The binder covered a patch of strands and loops on a pentapeptide repeat-containing protein from the Bacteroidota/Chlorobiota group. This surface carries a band of acidic side chains, some exposed leucines and phenylalanines, and a lysine in one loop.

Target sequence: MSQEFQQDQVFEKIDYTQQTFPKGEYDNCTFVDCKFEGVYMDAISFLECTFDTCDMTNAKVKNASFNEVDFLNCKLLGVDFSKCTDFLFSVTFQDCRLELASFAELKIKQTTFRTSNLREADFTGTNLENSVFDDCDLTAAIFENTNLGKADFSSAYNYNIDPTVNQIKKAKFSRSEIHGLLYKYDIKITS

Starting minibinder, 87 residues: NKVQRQIERKLTRFQDRFDRIYARYEGYVAAGGNDEEVRQELMEMLGFLIMLINKMYARFRHSMTDAQKRELFSILNKAIAVLRKLQ

In silico complex, binder last:
Amino acid sequence: MSQEFQQDQVFEKIDYTQQTFPKGEYDNCTFVDCKFEGVYMDAISFLECTFDTCDMTNAKVKNASFNEVDFLNCKLLGVDFSKCTDFLFSVTFQDCRLELASFAELKIKQTTFRTSNLREADFTGTNLENSVFDDCDLTAAIFENTNLGKADFSSAYNYNIDPTVNQIKKAKFSRSEIHGLLYKYDIKITS
Amino acid sequence: NKVQRQIERKLTRFQDRFDRIYARYEGYVAAGGNDEEVRQELMEMLGFLIMLINKMYARFRHSMTDAQKRELFSILNKAIAVLRKLQ
Repeated sequence: MSQEFQQDQVFEKIDYTQQTFPKGEYDNCTFVDCKFEGVYMDAISFLECTFDTCDMTNAKVKNASFNEVDFLNCKLLGVDFSKCTDFLFSVTFQDCRLELASFAELKIKQTTFRTSNLREADFTGTNLENSVFDDCDLTAAIFENTNLGKADFSSAYNYNIDPTVNQIKKAKFSRSEIHGLLYKYDIKITS
Repeated sequence: NKVQRQIERKLTRFQDRFDRIYARYEGYVAAGGNDEEVRQELMEMLGFLIMLINKMYARFRHSMTDAQKRELFSILNKAIAVLRKLQ
């Protein structure tokens, strides 16, 4: 019945694969060098938390809430954020491994991904308006029915974005990667 | 002491959160004040901030100084004022 409430705590080097991760609410908590591989975080509320150097590979986040949560240097392989509570979902990622993560159908306007590996990440139906992909690897990332209006891909690379099924109005693309909008047409682009 | 530091950090975080919401509200007004999606998002953010302030007061009121209470209610009243303008 009762949920645990933790505020202003720093949790360091805890292996939550070997002990229970308490359910409840975490407010302004920082997790440093913690292991969450495959851990169930279902329905946990994170408010203004930081995950720093955590391994969260395949963590389960069904109905979890992330409001103003920063991920720094985290492994987030395969995390399905599409199962999170969408209400005020707000995150940043820096130096993260997000291979195979899903953000499908989320509203994550003005979200910043910095120096992160987004290979095979799923952005199907995602609202990424005004978002930034700063020095991000988007190899095989899925963009279908995605709102990328005003999104900044100036320093992103290896993306494959079909302009006919995505909204790209006023989005920024570098000249060196602009071919990422043209893969559909199987053309040859010369120097 | 530890409790006083927690209260001061919360007040700072609430003020910072309000300031970010207010900046977005100003942008909404400057753009014409007719983007219904942004209006709804602002109302949700303000409602959430108001709820957080009320929870903090309920939890810490007996440990807060009068100055801290005045600061908390100042943030609360500003959030309510903006919410009313959006309604």

Binder helix 1 faced the target's D27, E48 and E68, while helix 2 crossed its L47, F87 and L88 between K109 and E25. All structures and outcomes here were predicted by computation, and none was measured. Each trial mutated the best binder so far, the incumbent, and was judged against it.

## Trial 1: E37R

E37, on helix 2, formed a salt bridge with target K109. With arginine there, the modelled interface deteriorated sharply. The variant could not be placed reliably, probably because an attraction to the lysine had become a repulsion.

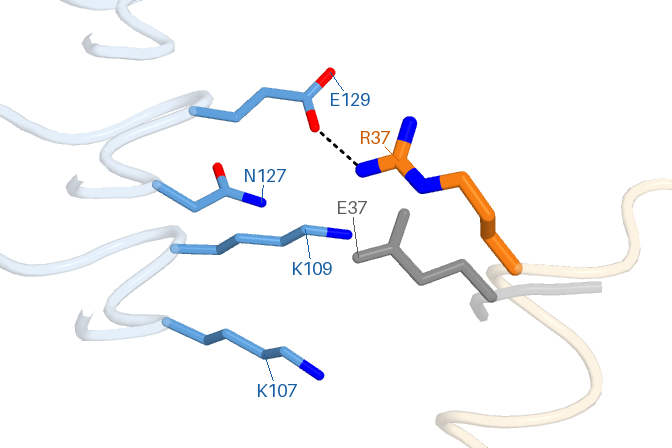
E37R is shown near target K107, K109, N127 and E129, with the old side chain gray, the new one orange and target residues blue. Dashes in these pictures mark polar contacts in a single prediction; the description keeps to bonds found in a majority of the models.

## Trial 2: R24T

R24, on helix 1, held its positive charge close to target K109. The threonine variant ranked about level with the incumbent. T24 made no persistent contact, so the repulsion it relieved was presumably minor.

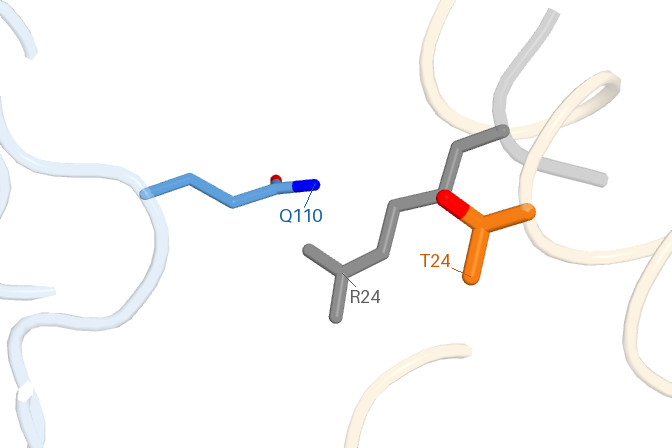
R24T is shown with target Q110.

## Trial 3: R24M

Methionine offered a longer, nonpolar replacement for the same arginine near target K109. The predicted effect was neutral. M24 also found no lasting partner, suggesting that this position contributed little, and R24 stayed.

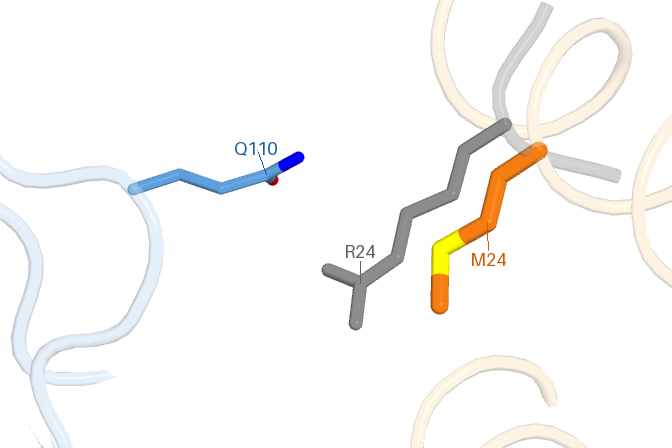
R24M is shown with target Q110.

## Trial 4: R59V

R59, on helix 2, rested against target F5. Valine was predicted to be harmless but was not adopted. It lost steady contact with the target, so that packing seemed dispensable in this design.

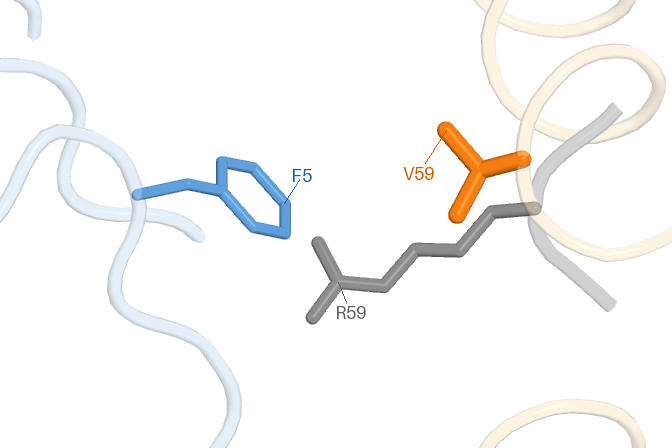
R59V appears with target F5.

## Trial 5: M45E

M45, on helix 2, only grazed target L88. Glutamate left the ranking essentially unchanged, and methionine remained. E45 was just as marginal a contact, probably too peripheral for its charge to matter.

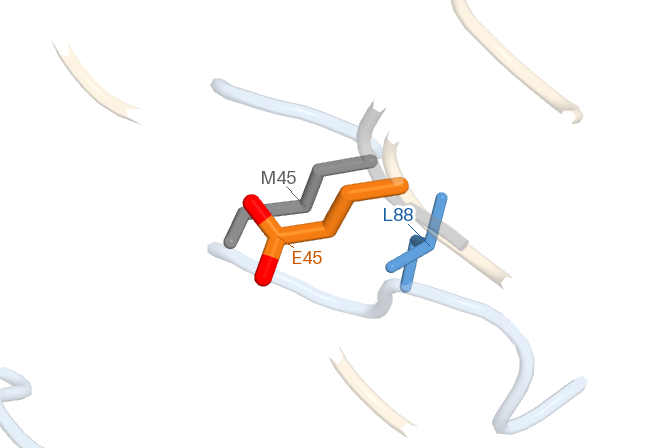
M45E appears with target L88.

## Trial 6: R17T

R17, on helix 1, formed salt bridges with target E48 and E68, lay against the latter and hydrogen-bonded to N67. The mutation was predicted to weaken binding greatly. No convincing complex emerged, most likely because a short, neutral threonine could not serve that network.

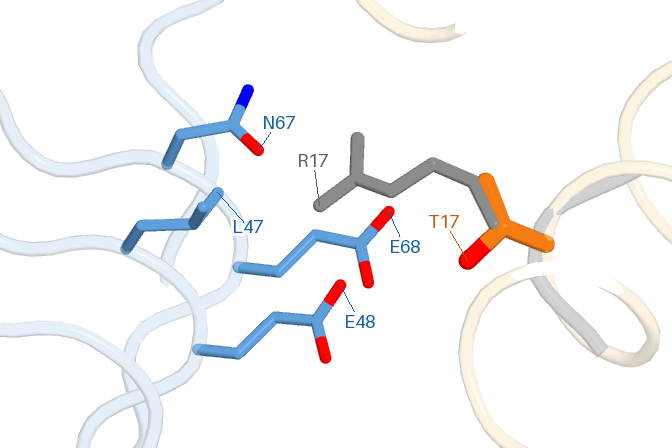
R17T, laid onto the incumbent's pose, is shown with target L47, E48, N67 and E68.

## Trial 7: K10H

K10, on helix 1, made a salt bridge with target D27. The histidine variant ranked lower. H10 instead hydrogen-bonded to target Q7 and D8 and leaned on Q7. Despite these new contacts, its rigid ring may have fitted the space poorly.

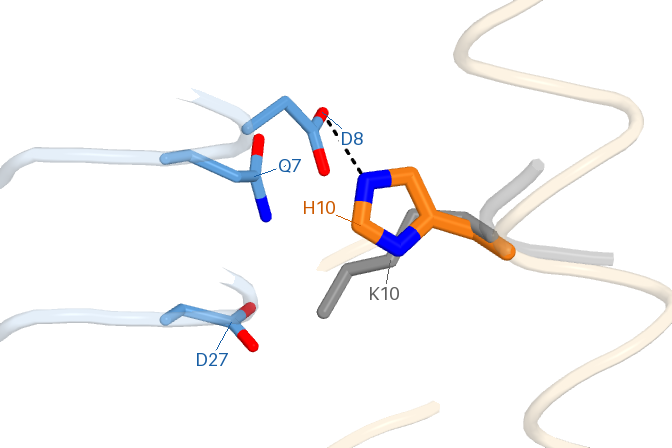
K10H is drawn with target Q7, D8 and D27.

## Trial 8: Q6W

Q6, on helix 1, brushed target Q7 and D8. Tryptophan made no appreciable difference to the ranking and was not kept. It packed against both and hydrogen-bonded to Q7, but binder R17 stopped packing against target E68, perhaps offsetting the gain.

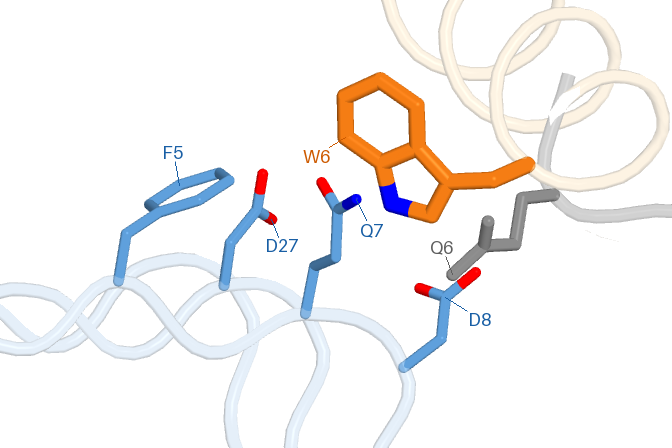
Q6W is drawn with target F5, Q7, D8 and D27.

## Trial 9: E44I

E44, on helix 2, lay against target F87. Isoleucine was predicted to be harmful. It reached both F87 and L88 on the target, so extra hydrophobic contact was not enough, and losing the carboxylate may have cost more.

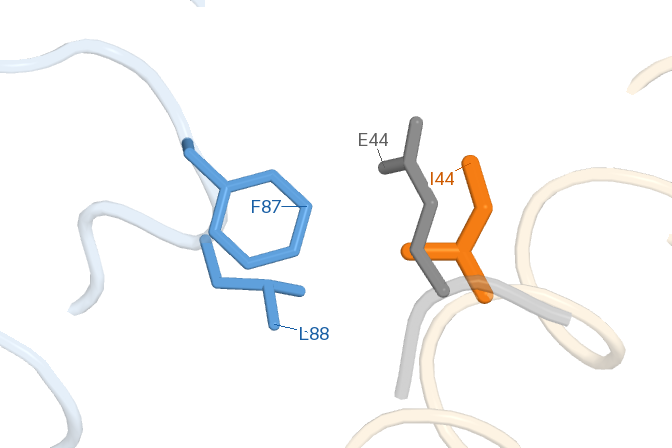
E44I is shown beside target F87 and L88.

## Trial 10: K55H

K55, on helix 2, was salt-bridged to target E25. The modelled interface deteriorated with histidine. Shorter and mostly uncharged, H55 scarcely reached the glutamate, which probably explains the loss.

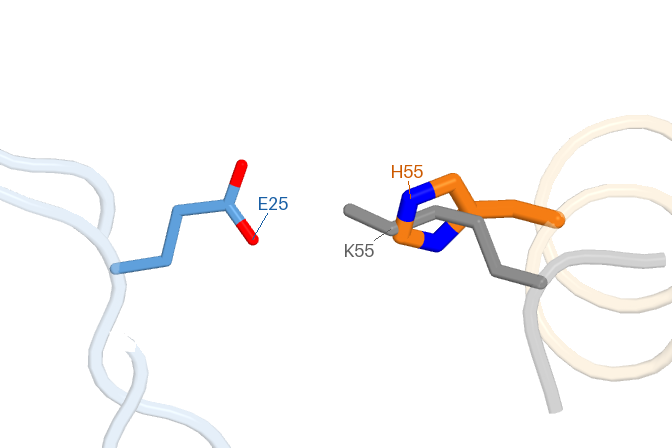
K55H is shown beside target E25.

## Trial 11: K10S

Serine replaced the lysine that paired with target D27. This variant ranked higher and became the incumbent. S10 hydrogen-bonded to target Q7, while binder R17 lost its packing against target E68. Histidine had also exchanged D27 for Q7, so serine's small size may have been the difference.

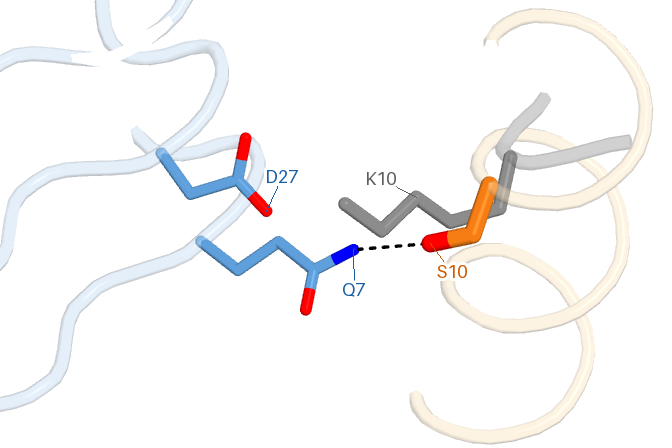
K10S appears with target Q7 and D27.

## Trial 12: R59W

In the design now carrying K10S, R59 still rested on target F5. The predicted effect of tryptophan was negative. W59 hardly met F5, suggesting that the bulky ring could not settle into an aromatic pairing.

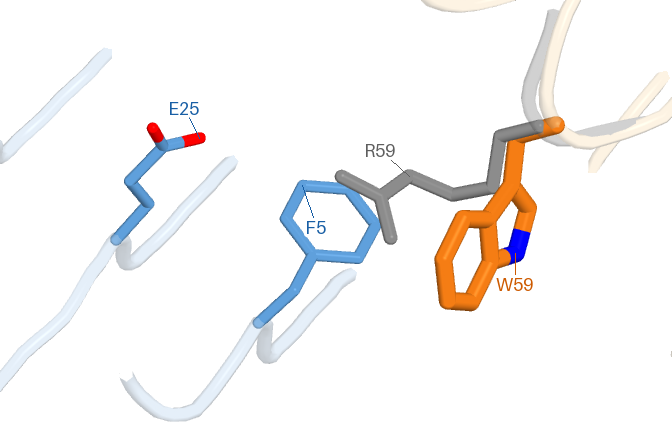
R59W appears with target F5 and E25.

## Trial 13: R13Y

R13, on helix 1, formed salt bridges with target D27 and E48 and packed against N28 and E48. The tyrosine variant ranked far lower. Its placement on the target was uncertain, plausibly because a neutral ring could not hold the two acids.

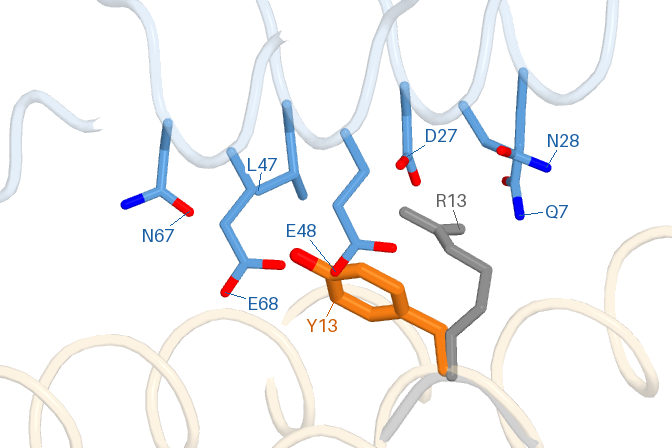
R13Y, superimposed on the incumbent's pose, is drawn with target residues including D27, N28 and E48.

## Trial 14: E44D

Aspartate shortened the glutamate lying against target F87 while preserving its charge. The mutation was predicted to strengthen binding and joined K10S in the incumbent. D44 still touched F87, so the contacts do not explain the gain. Together with E44I, the result suggests a preference for a compact acid.

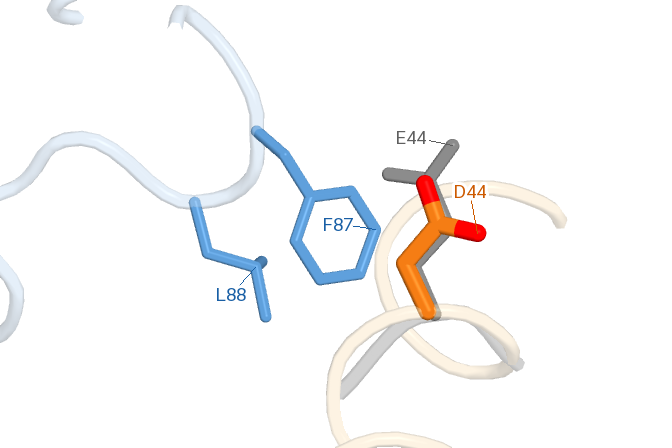
E44D is drawn with target F87 and L88.

## Trial 15: R13Y

Tyrosine again replaced the arginine bridging target D27 and E48, now with E44D present. The modelled interface deteriorated severely. Once more no dependable arrangement was found, so the gain on helix 2 apparently could not cover for these salt bridges.

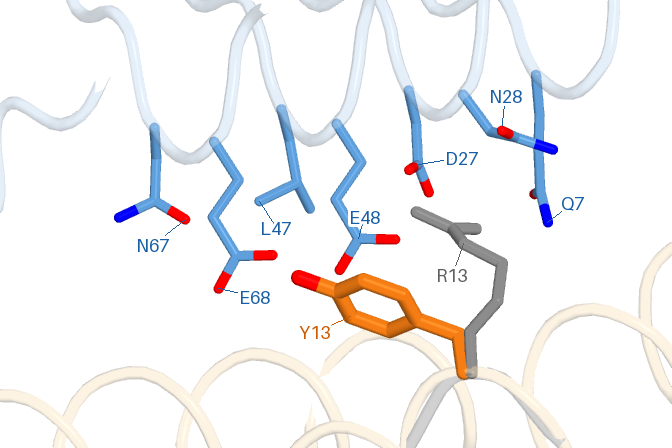
R13Y, overlaid on the incumbent's pose, appears with target residues including D27, N28 and E48.

## Trial 16: R9S

R9, on helix 1, formed a salt bridge with target D8. Serine was predicted to be helpful and was carried forward. S9 held D8 through a hydrogen bond instead, and may have eased crowding of positive charge near binder R13, one turn away.

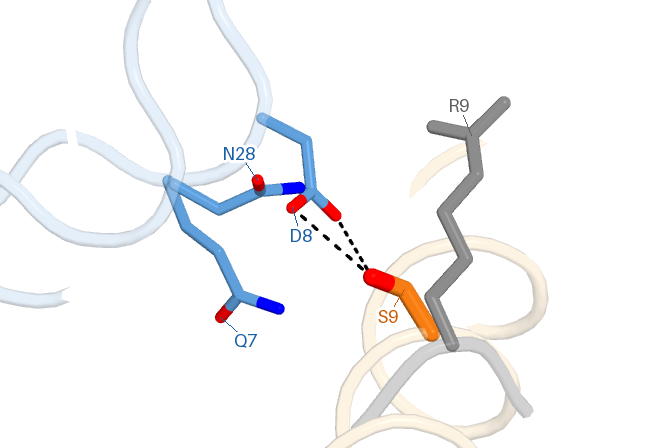
R9S is shown with target Q7, D8 and N28.

## Trial 17: R59S

A small polar residue took the place of the arginine against target F5. The variant ranked lower. S59 made no stable contact, but neither had the harmless valine, so the contacts alone do not explain this. The changed incumbent or serine's polarity may have mattered.

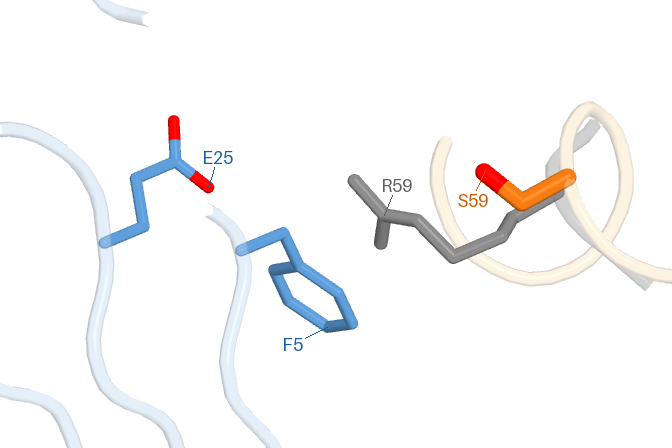
R59S is shown with target F5 and E25.

## Trial 18: F48L

F48, on helix 2, nestled among target L47, N67, F87 and L88. Leucine was predicted to weaken binding. It retained only L88, which binder D44 now touched as well. The smaller side chain probably could not span the patch as the ring had.

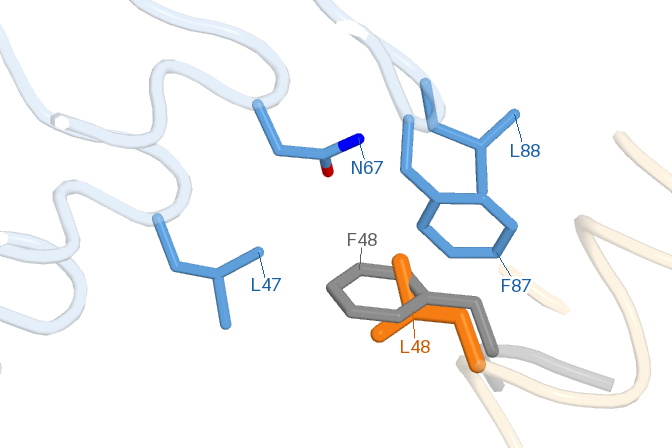
F48L appears among target L47, N67, F87 and L88.

## The best design

The last incumbent, R9S+K10S+E44D, ranked far higher than the start, and its interface was predicted with confidence.

Its sequence: NKVQRQIESSLTRFQDRFDRIYARYEGYVAAGGNDEEVRQELMDMLGFLIMLINKMYARFRHSMTDAQKRELFSILNKAIAVLRKLQ

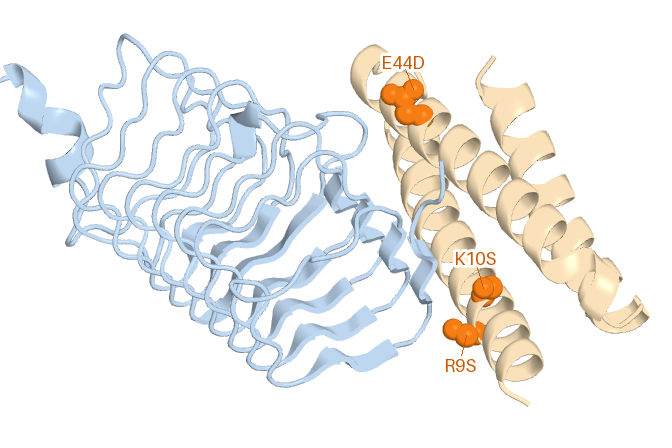
The whole final complex shows the target in pale blue and the binder in pale orange, with the side chains of R9S+K10S+E44D as orange spheres.

## What this target wants

On helix 1, the predictions favored arginines at binder positions 13 and 17, facing the acidic band. In the best design R13 paired with target D8, D27 and E48, and R17 with E48 and E68. Binder R20 also reached E68 but was never varied. Positive charge was not preferred everywhere: at positions 9 and 10, small serines hydrogen-bonding to target D8 and Q7 outranked the original salt bridges.

On helix 2, the predictions favored an acid at position 37 for target K109, a short acid at 44 beside F87, phenylalanine at 48 across the hydrophobic patch, and lysine at 55 for E25. Binder E41 and L52 contacted target K109 and L47, respectively, but went untested. Nothing tried at binder position 59 beat arginine, while positions 6, 24 and 45 tolerated their substitutions without benefit.

The changes to avoid most, by these predictions, were charge reversal at position 37 and loss of arginine at 13 or 17. Histidine at 10 or 55, isoleucine at 44, leucine at 48, and tryptophan or serine at 59 carried smaller but clear penalties.